Target, a lysozyme from Pseudoalteromonas: MTGIGISNKNMEALKVQLICHEGLTFMPKENDAGEVTIGVGRNLSQTGISEAEAEQMLEHDLAELLQNIEKELPVFQLLSEVRKLVLMNIAFSIKIDGLKALKKLLAALCIEDFTLAAQEILHSNRIPGDADRKAELSMMMKAG

Starting design, a 63-residue minibinder: MDEEELEEIIEAIEEAIEEVEPEYQPFLRVLRRQAARALEDGEVSPETVERFAIRLKFLIEIL

The predicted pose of the binder on its target:
Amino acid sequence: MTGIGISNKNMEALKVQLICHEGLTFMPKENDAGEVTIGVGRNLSQTGISEAEAEQMLEHDLAELLQNIEKELPVFQLLSEVRKLVLMNIAFSIKIDGLKALKKLLAALCIEDFTLAAQEILHSNRIPGDADRKAELSMMMKAG
Amino acid sequence: MDEEELEEIIEAIEEAIEEVEPEYQPFLRVLRRQAARALEDGEVSPETVERFAIRLKFLIEIL
């Protein structure tokens, strides 16, 4: 860290200038060299993202998912934290609409039959991943 | 007051049983038994009523 060379005011001006020069996009696009870019000229083909950026993206995605799942699945608020994590994990993979399609799983949660909910997770063909992932989520749902 | 609300929920469950597909009716029957037991055991707090209302509303919505 060093503040020498560029003031906060001038750094903000530079950001605005770069957005004007490079553009601002939220979907991948190709530059003139055929490389994939996003945001303000971030070269995914050459640079990619850093570990810190990946963590920030995940934190943002989970915060948004939590906010949406609390809104769209009222039963969520009634679950233990462990069981909330199971639903968050599933919805991260198949989206909330995919989770809502698992009617027997959600019905089991509504009657607090967590053994049945665990069985539905274990045997679902709609939840992606191998048997080890499904077994782990199923055990978490049952144990709570 | 809370008991009256839980009784109303039990009546709503009974009506809902006829609205859902036969394969899902057992879930509503279990919910009804749970609510009836809570009423019989005197475990009727505002929190209990709210929990049953959320569970019933969502169960009807997804089935």
């Amino acid at each position: 860290m060093t503040g020498i060379g560029i003031s906060n005011k001038n750094m903000e001006a530079l950001k605005v200038q770069l957005i004007c020069h490079e553009g601002l996009t939220f979907m991948p696009k190709e530059n003139d060299a055929g490389e994939v870019t996003i945001g303000v000229g971030r070269n995914l083909s050459q640079t990619g993202i850093s570990e810190a950026e990946a963590e920030q993206m995940l934190e943002h995605d989970l915060a948004e998912l939590l906010q949406n799942i609390e809104k769209e699945l009222p039963v969520f608020q009634l679950l233990s934290e462990v069981r909330k994590l199971v639903l968050m994990n599933i919805a991260f993979s198949i989206k909330i609409d995919g989770l809502k399609a698992l009617k027997k799983l959600l019905a089991a949660l509504c009657i607090e039959d967590f053994t049945l909910a665990a069985q539905e997770i274990l045997h679902s063909n709609r939840i992606p991943g191998d048997a080890d992932r499904k077994a782990e989520l199923s055990m978490m749902m049952k144990a709570g | 007051m809370d008991e009256e609300e839980l009784e109303e929920i039990i009546e709503a469950i009974e009506e809902a049983i006829e609205e859902v597909e036969p394969e899902y009716q057992p879930f509503l029957r279990v919910l009804r038994r749970q609510a009836a037991r809570a009423l019989e055991d005197g475990e009727v707090s505002p929190e209990t009523v709210e929990r049953f209302a959320i569970r019933l509303k969502f169960l009807i919505e997804i089935l």

The site is a mostly helical, nonpolar patch that includes the target's Pro74, Leu78, Leu106, Ala107, Cys110 and Ile111, alongside charged Lys103, Lys104 and Glu112. The binder meets it with helices 2 and 3. Each step makes one mutation in the incumbent, the best design so far. All structures and effects on binding are a model's predictions, not measurements.

## Step 1: Gln34

The glutamine 34 to asparagine variant, modelled with the target, seems a weaker binder. On helix 2, Gln34 hydrogen-bonds to the backbone of the target's Ile111. Asparagine, one carbon shorter, only grazes that residue, suggesting that reach matters. The binder's Arg51 also loses its salt bridge to the target's Glu112.

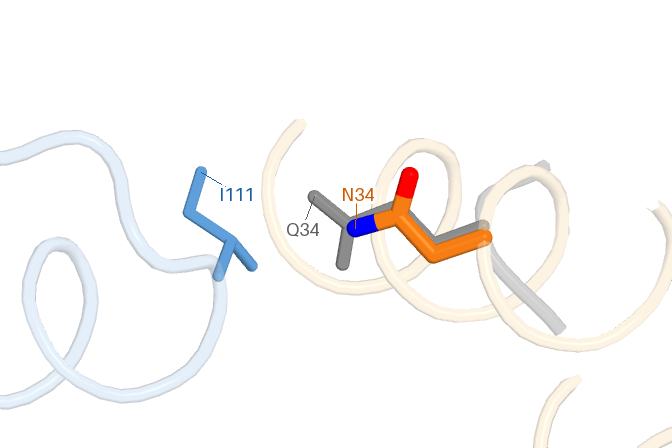
Glutamine 34 (gray) to asparagine (orange), with the target's Ile111 (blue). Here and below, any dashes link polar atoms that lie close in one sampled model; some don't hold up in repeat predictions, and the text doesn't count them.

## Step 2: Phe27

Phenylalanine 27 to leucine is predicted to reduce affinity. From helix 2, the ring covers the target's Ala107, Ala108, Ile111 and Leu116. Leucine merely brushes Ala107 and Ile111, and is probably too small for this surface. The salt bridge from the binder's Glu23 to the target's Lys104 also goes.

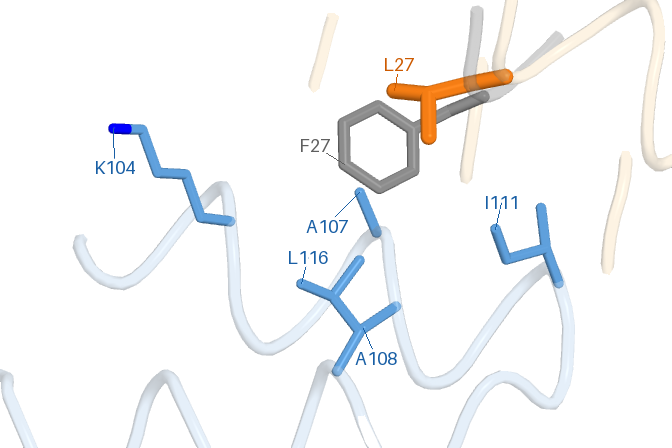
Phenylalanine 27 to leucine, with the target's Ala107, Ala108, Ile111 and Leu116.

## Step 3: Arg55

For arginine 55 to aspartate, estimated affinity is lower than the incumbent's. On helix 3, Arg55 lies against the target's Leu78, Cys110 and Glu112, hydrogen-bonding to the Cys110 backbone and forming a salt bridge with Glu112. Aspartate keeps only the Cys110 packing, and Glu112 may repel its negative charge.

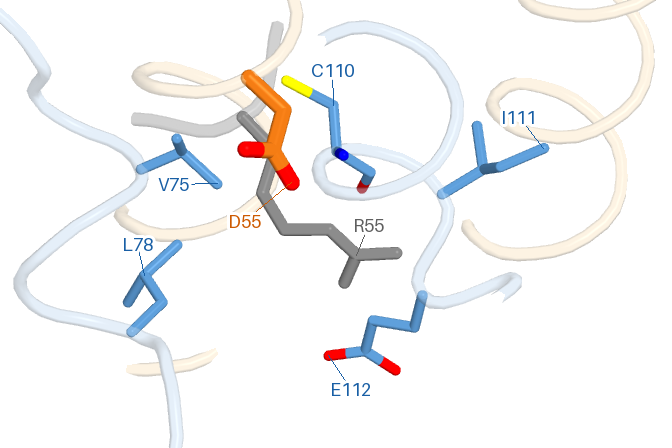
Arginine 55 to aspartate, with the target's Leu78, Cys110 and Glu112.

## Step 4: Leu31

The model flags leucine 31 to arginine for a possible large affinity loss. Leu31, on helix 2, skims the target's Cys110 and Ile111. Arginine packs against Ile111 and forms a salt bridge with Glu112, but the binder's Phe27, Arg51 and Ile54 each lose a packing contact. That disturbance may outweigh the gains.

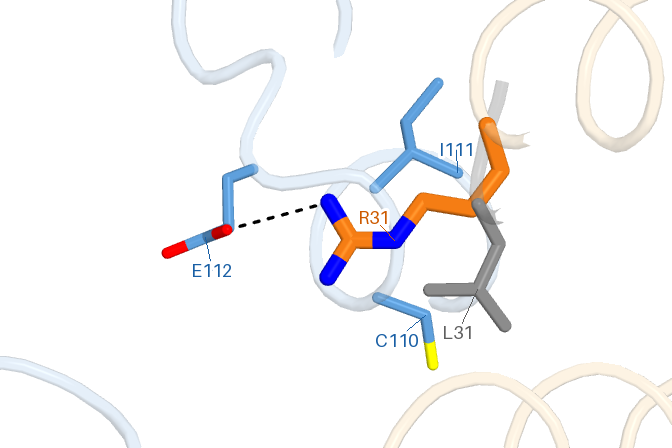
Leucine 31 to arginine, with the target's Cys110, Ile111 and Glu112.

## Step 5: Arg55

Per the model, arginine 55 to tyrosine probably leaves recognition intact. Tyrosine still rests on the target's Leu78, Cys110 and Glu112, adds Val75 and hydrogen-bonds to Glu112. This seems to offset the loss of arginine's salt bridge and backbone bond. The starting design remains the incumbent.

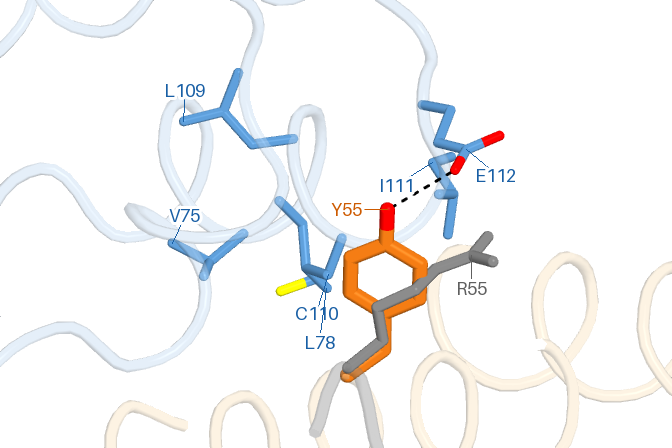
Arginine 55 to tyrosine, with the target's Val75, Leu78, Cys110 and Glu112.

## Step 6: Tyr24

With tyrosine 24 to aspartate in place, the binder is predicted to outperform the incumbent, and the mutation is kept. Tyr24, on helix 2, leans on the target's Lys103, while aspartate makes no lasting contact. The binder's Ile62 gains the target's Ala107, but Phe27 loses Ala108 and Glu23 its bridge to Lys104. These contacts do not explain the gain, though longer-range attraction to the target's lysines might.

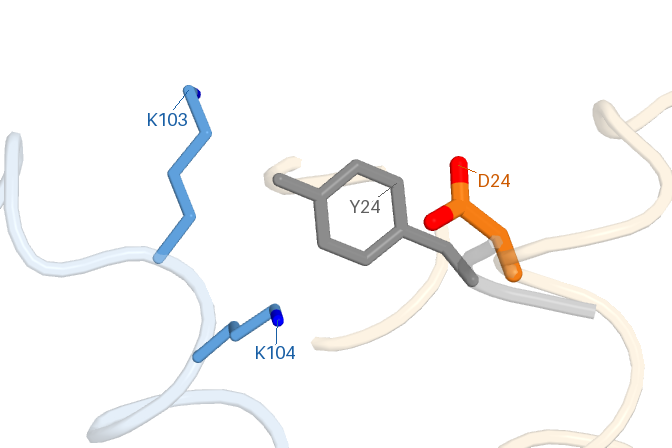
Tyrosine 24 to aspartate, with the target's Lys103 and Lys104.

## Step 7: Phe27

The phenylalanine 27 to tryptophan variant is modelled as a stronger binder and becomes the incumbent. In the Asp24 design, phenylalanine contacts the target's Ala107 and Ile111. Tryptophan holds both and extends to Lys104, Ala108 and Leu116, so its larger ring system probably buries more nonpolar surface.

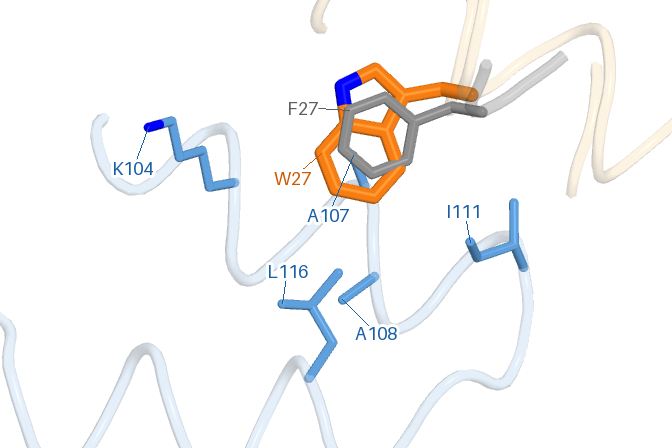
Phenylalanine 27 to tryptophan, with the target's Lys104, Ala107, Ala108, Ile111 and Leu116.

## Step 8: Val30

Valine 30 to threonine is computed to enhance affinity and is carried forward. At this helix 2 position, both residues sit against the target's Ile111. Threonine has a similar shape, with a hydroxyl replacing a methyl, and the contacts leave the gain unexplained.

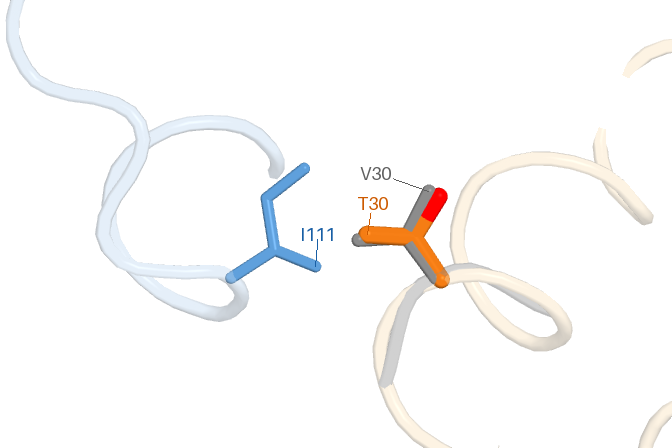
Valine 30 to threonine, with the target's Ile111.

## Step 9: Leu59

For leucine 59 to alanine, estimated affinity falls far below the incumbent's. From helix 3, leucine presses on the target's Ala107 and Cys110, whereas alanine scarcely reaches Cys110. The binder's Trp27 and Arg55 also lose packing, suggesting that Leu59 helps seat both helices.

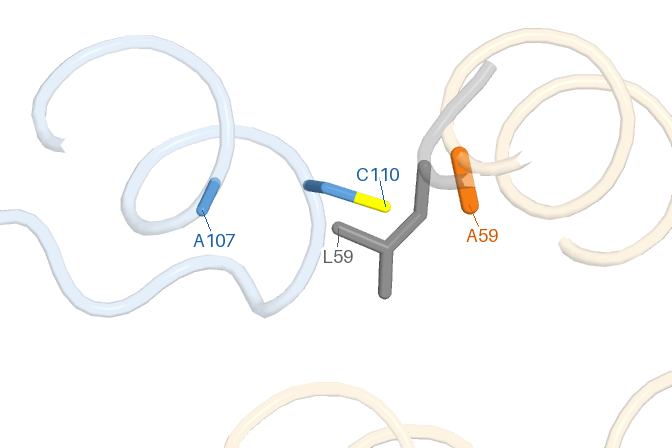
Leucine 59 to alanine, with the target's Ala107 and Cys110.

## Step 10: Gln34

Glutamine 34 to valine is flagged for a possible large drop in predicted affinity. Valine's short, nonpolar side chain cannot hydrogen-bond to the backbone of the target's Ile111 and finds no other stable contact. As with asparagine, the missing bond is the likely cost.

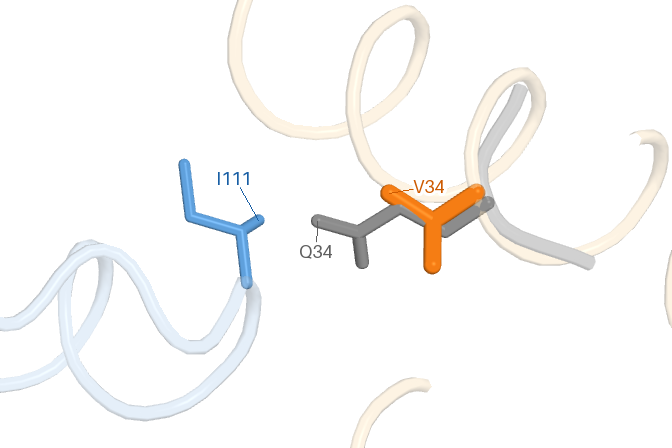
Glutamine 34 to valine, with the target's Ile111.

## Step 11: Arg55

According to the model, arginine 55 to glycine probably impairs recognition severely. Without a side chain, only a faint contact with the target's Cys110 remains. The binder's Arg51 picks up a hydrogen bond to that residue's backbone, apparently too little to compensate. Glycine may also destabilize helix 3.

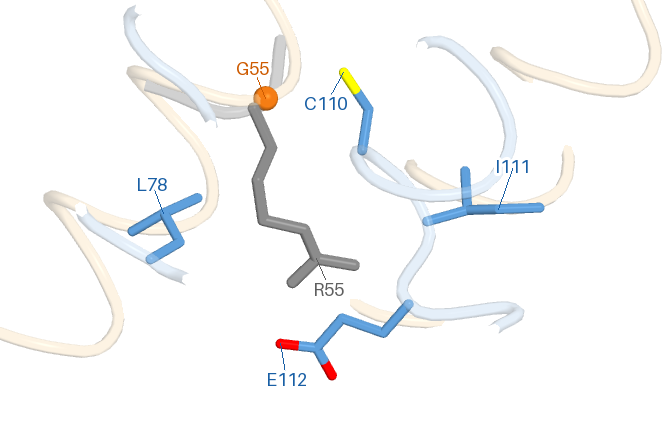
Arginine 55 to glycine, with the target's Leu78, Cys110 and Glu112.

## Step 12: Ile10

With isoleucine 10 to valine, the binder is expected to match the incumbent. Neither residue at this helix 1 position engages the target consistently, which may be why removing a methyl group matters little. Ile10 stays.

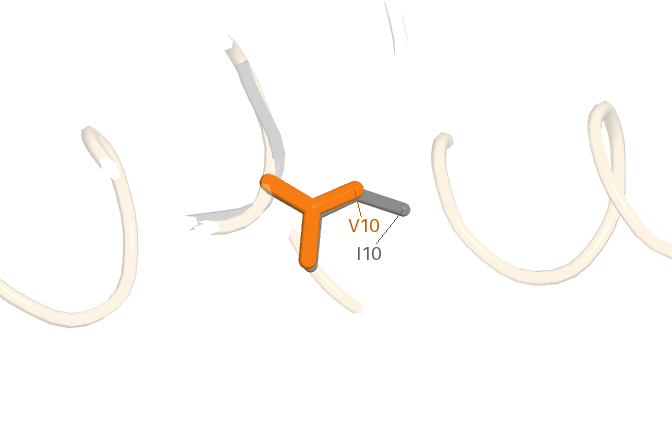
Isoleucine 10 to valine, with no target residue near enough to draw.

## Step 13: Arg55

The arginine 55 to isoleucine variant, as modelled, seems a much weaker binder. Isoleucine retains packing against the target's Leu78 and Cys110 but loses the backbone hydrogen bond and all contact with Glu112. Nonpolar packing alone appears insufficient here.

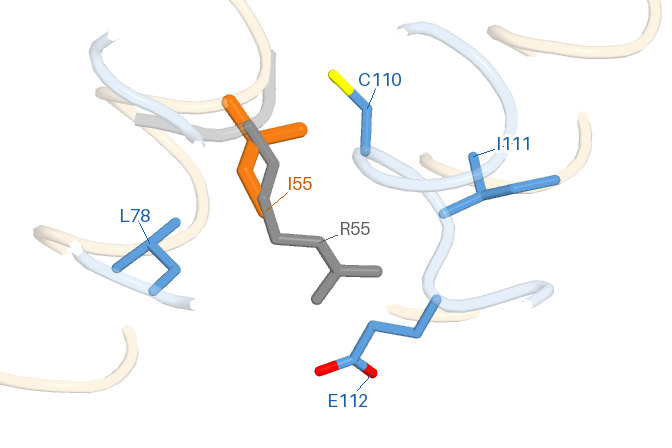
Arginine 55 to isoleucine, with the target's Leu78, Cys110 and Glu112.

## Step 14: Arg55

Arginine 55 to phenylalanine is predicted to reduce affinity sharply. Like tyrosine, it meets the target's Val75, Leu78, Cys110 and Glu112, but it has no hydroxyl to bond with Glu112. This suggests that the carboxylate needs a polar partner, although the two rings are tested in different incumbents.

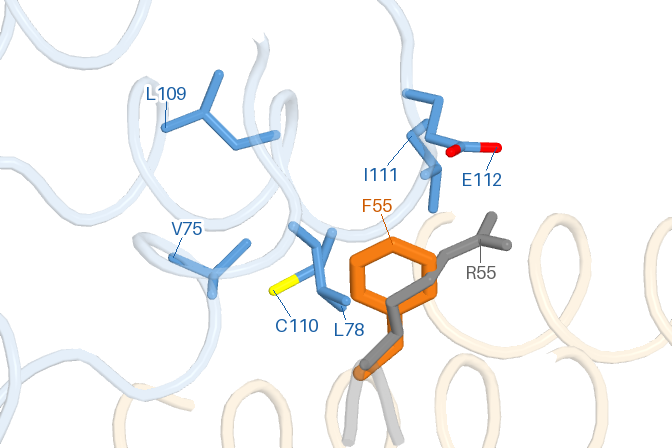
Arginine 55 to phenylalanine, with the target's Val75, Leu78, Cys110 and Glu112.

## Step 15: Ile54

The isoleucine 54 to leucine variant has a lower estimated affinity than the incumbent. On helix 3, leucine keeps isoleucine's contacts with the target's Pro74 and Leu78 and adds Gln77. However, neighboring Arg55 stops packing against the target's Cys110, which may cost more than the new contact returns.

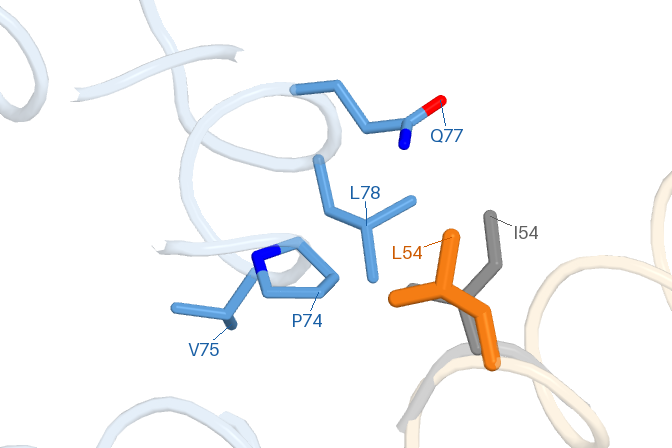
Isoleucine 54 to leucine, with the target's Pro74, Gln77 and Leu78.

## Step 16: Gln34

For glutamine 34 to tryptophan, the model signals a possible large affinity loss. The ring lies against the target's Ile111 and Glu112 but forfeits the backbone hydrogen bond. Its bulk may also crowd Glu112, which loses its salt bridge with the binder's Arg51 and its packing with Arg55.

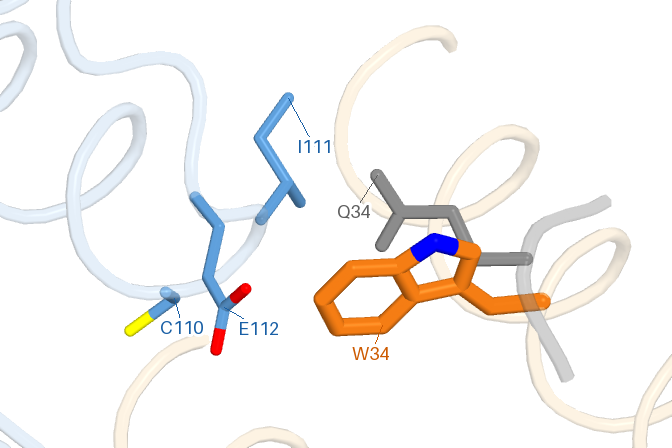
Glutamine 34 to tryptophan, with the target's Cys110, Ile111 and Glu112.

## The final design

The best design combines tyrosine 24 to aspartate, phenylalanine 27 to tryptophan and valine 30 to threonine. It is predicted to bind far better than the starting design, and its interface is modelled with confidence.

Final sequence: MDEEELEEIIEAIEEAIEEVEPEDQPWLRTLRRQAARALEDGEVSPETVERFAIRLKFLIEIL

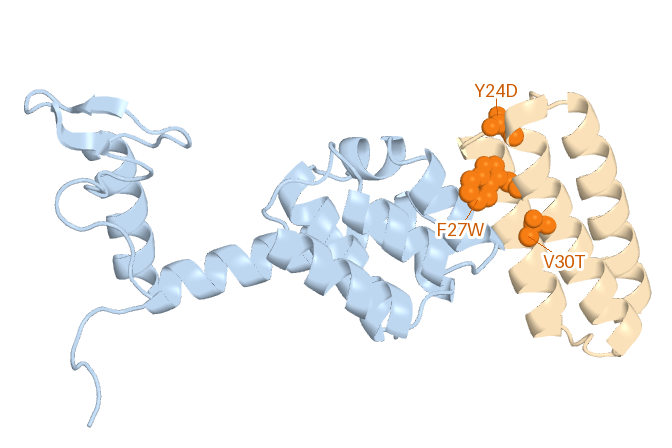
The final complex, with the target pale blue, the binder pale orange and the mutated side chains as orange spheres.

## What this target wants

On binder helix 2, the predictions favor a large aromatic at 27, with tryptophan the best tried, and glutamine at 34 to reach the backbone of the target's Ile111. They also prefer Asp24 and Thr30, for reasons the contacts leave open.

On helix 3, they favor a side chain at 55 that both packs and bonds to the target's Glu112: arginine, or tyrosine in the starting design. Nonpolar Ile54 and Leu59 supply packing on either side. The binder's Arg51, Phe58 and Ile62 also line the interface, but no step tests them.

The predictions argue against shrinking positions 27 or 59, putting leucine at 54 or arginine at 31, giving up the hydrogen bond at 34, and placing glycine, an acid or a purely nonpolar residue at 55. A new contact may not help if it displaces those around it.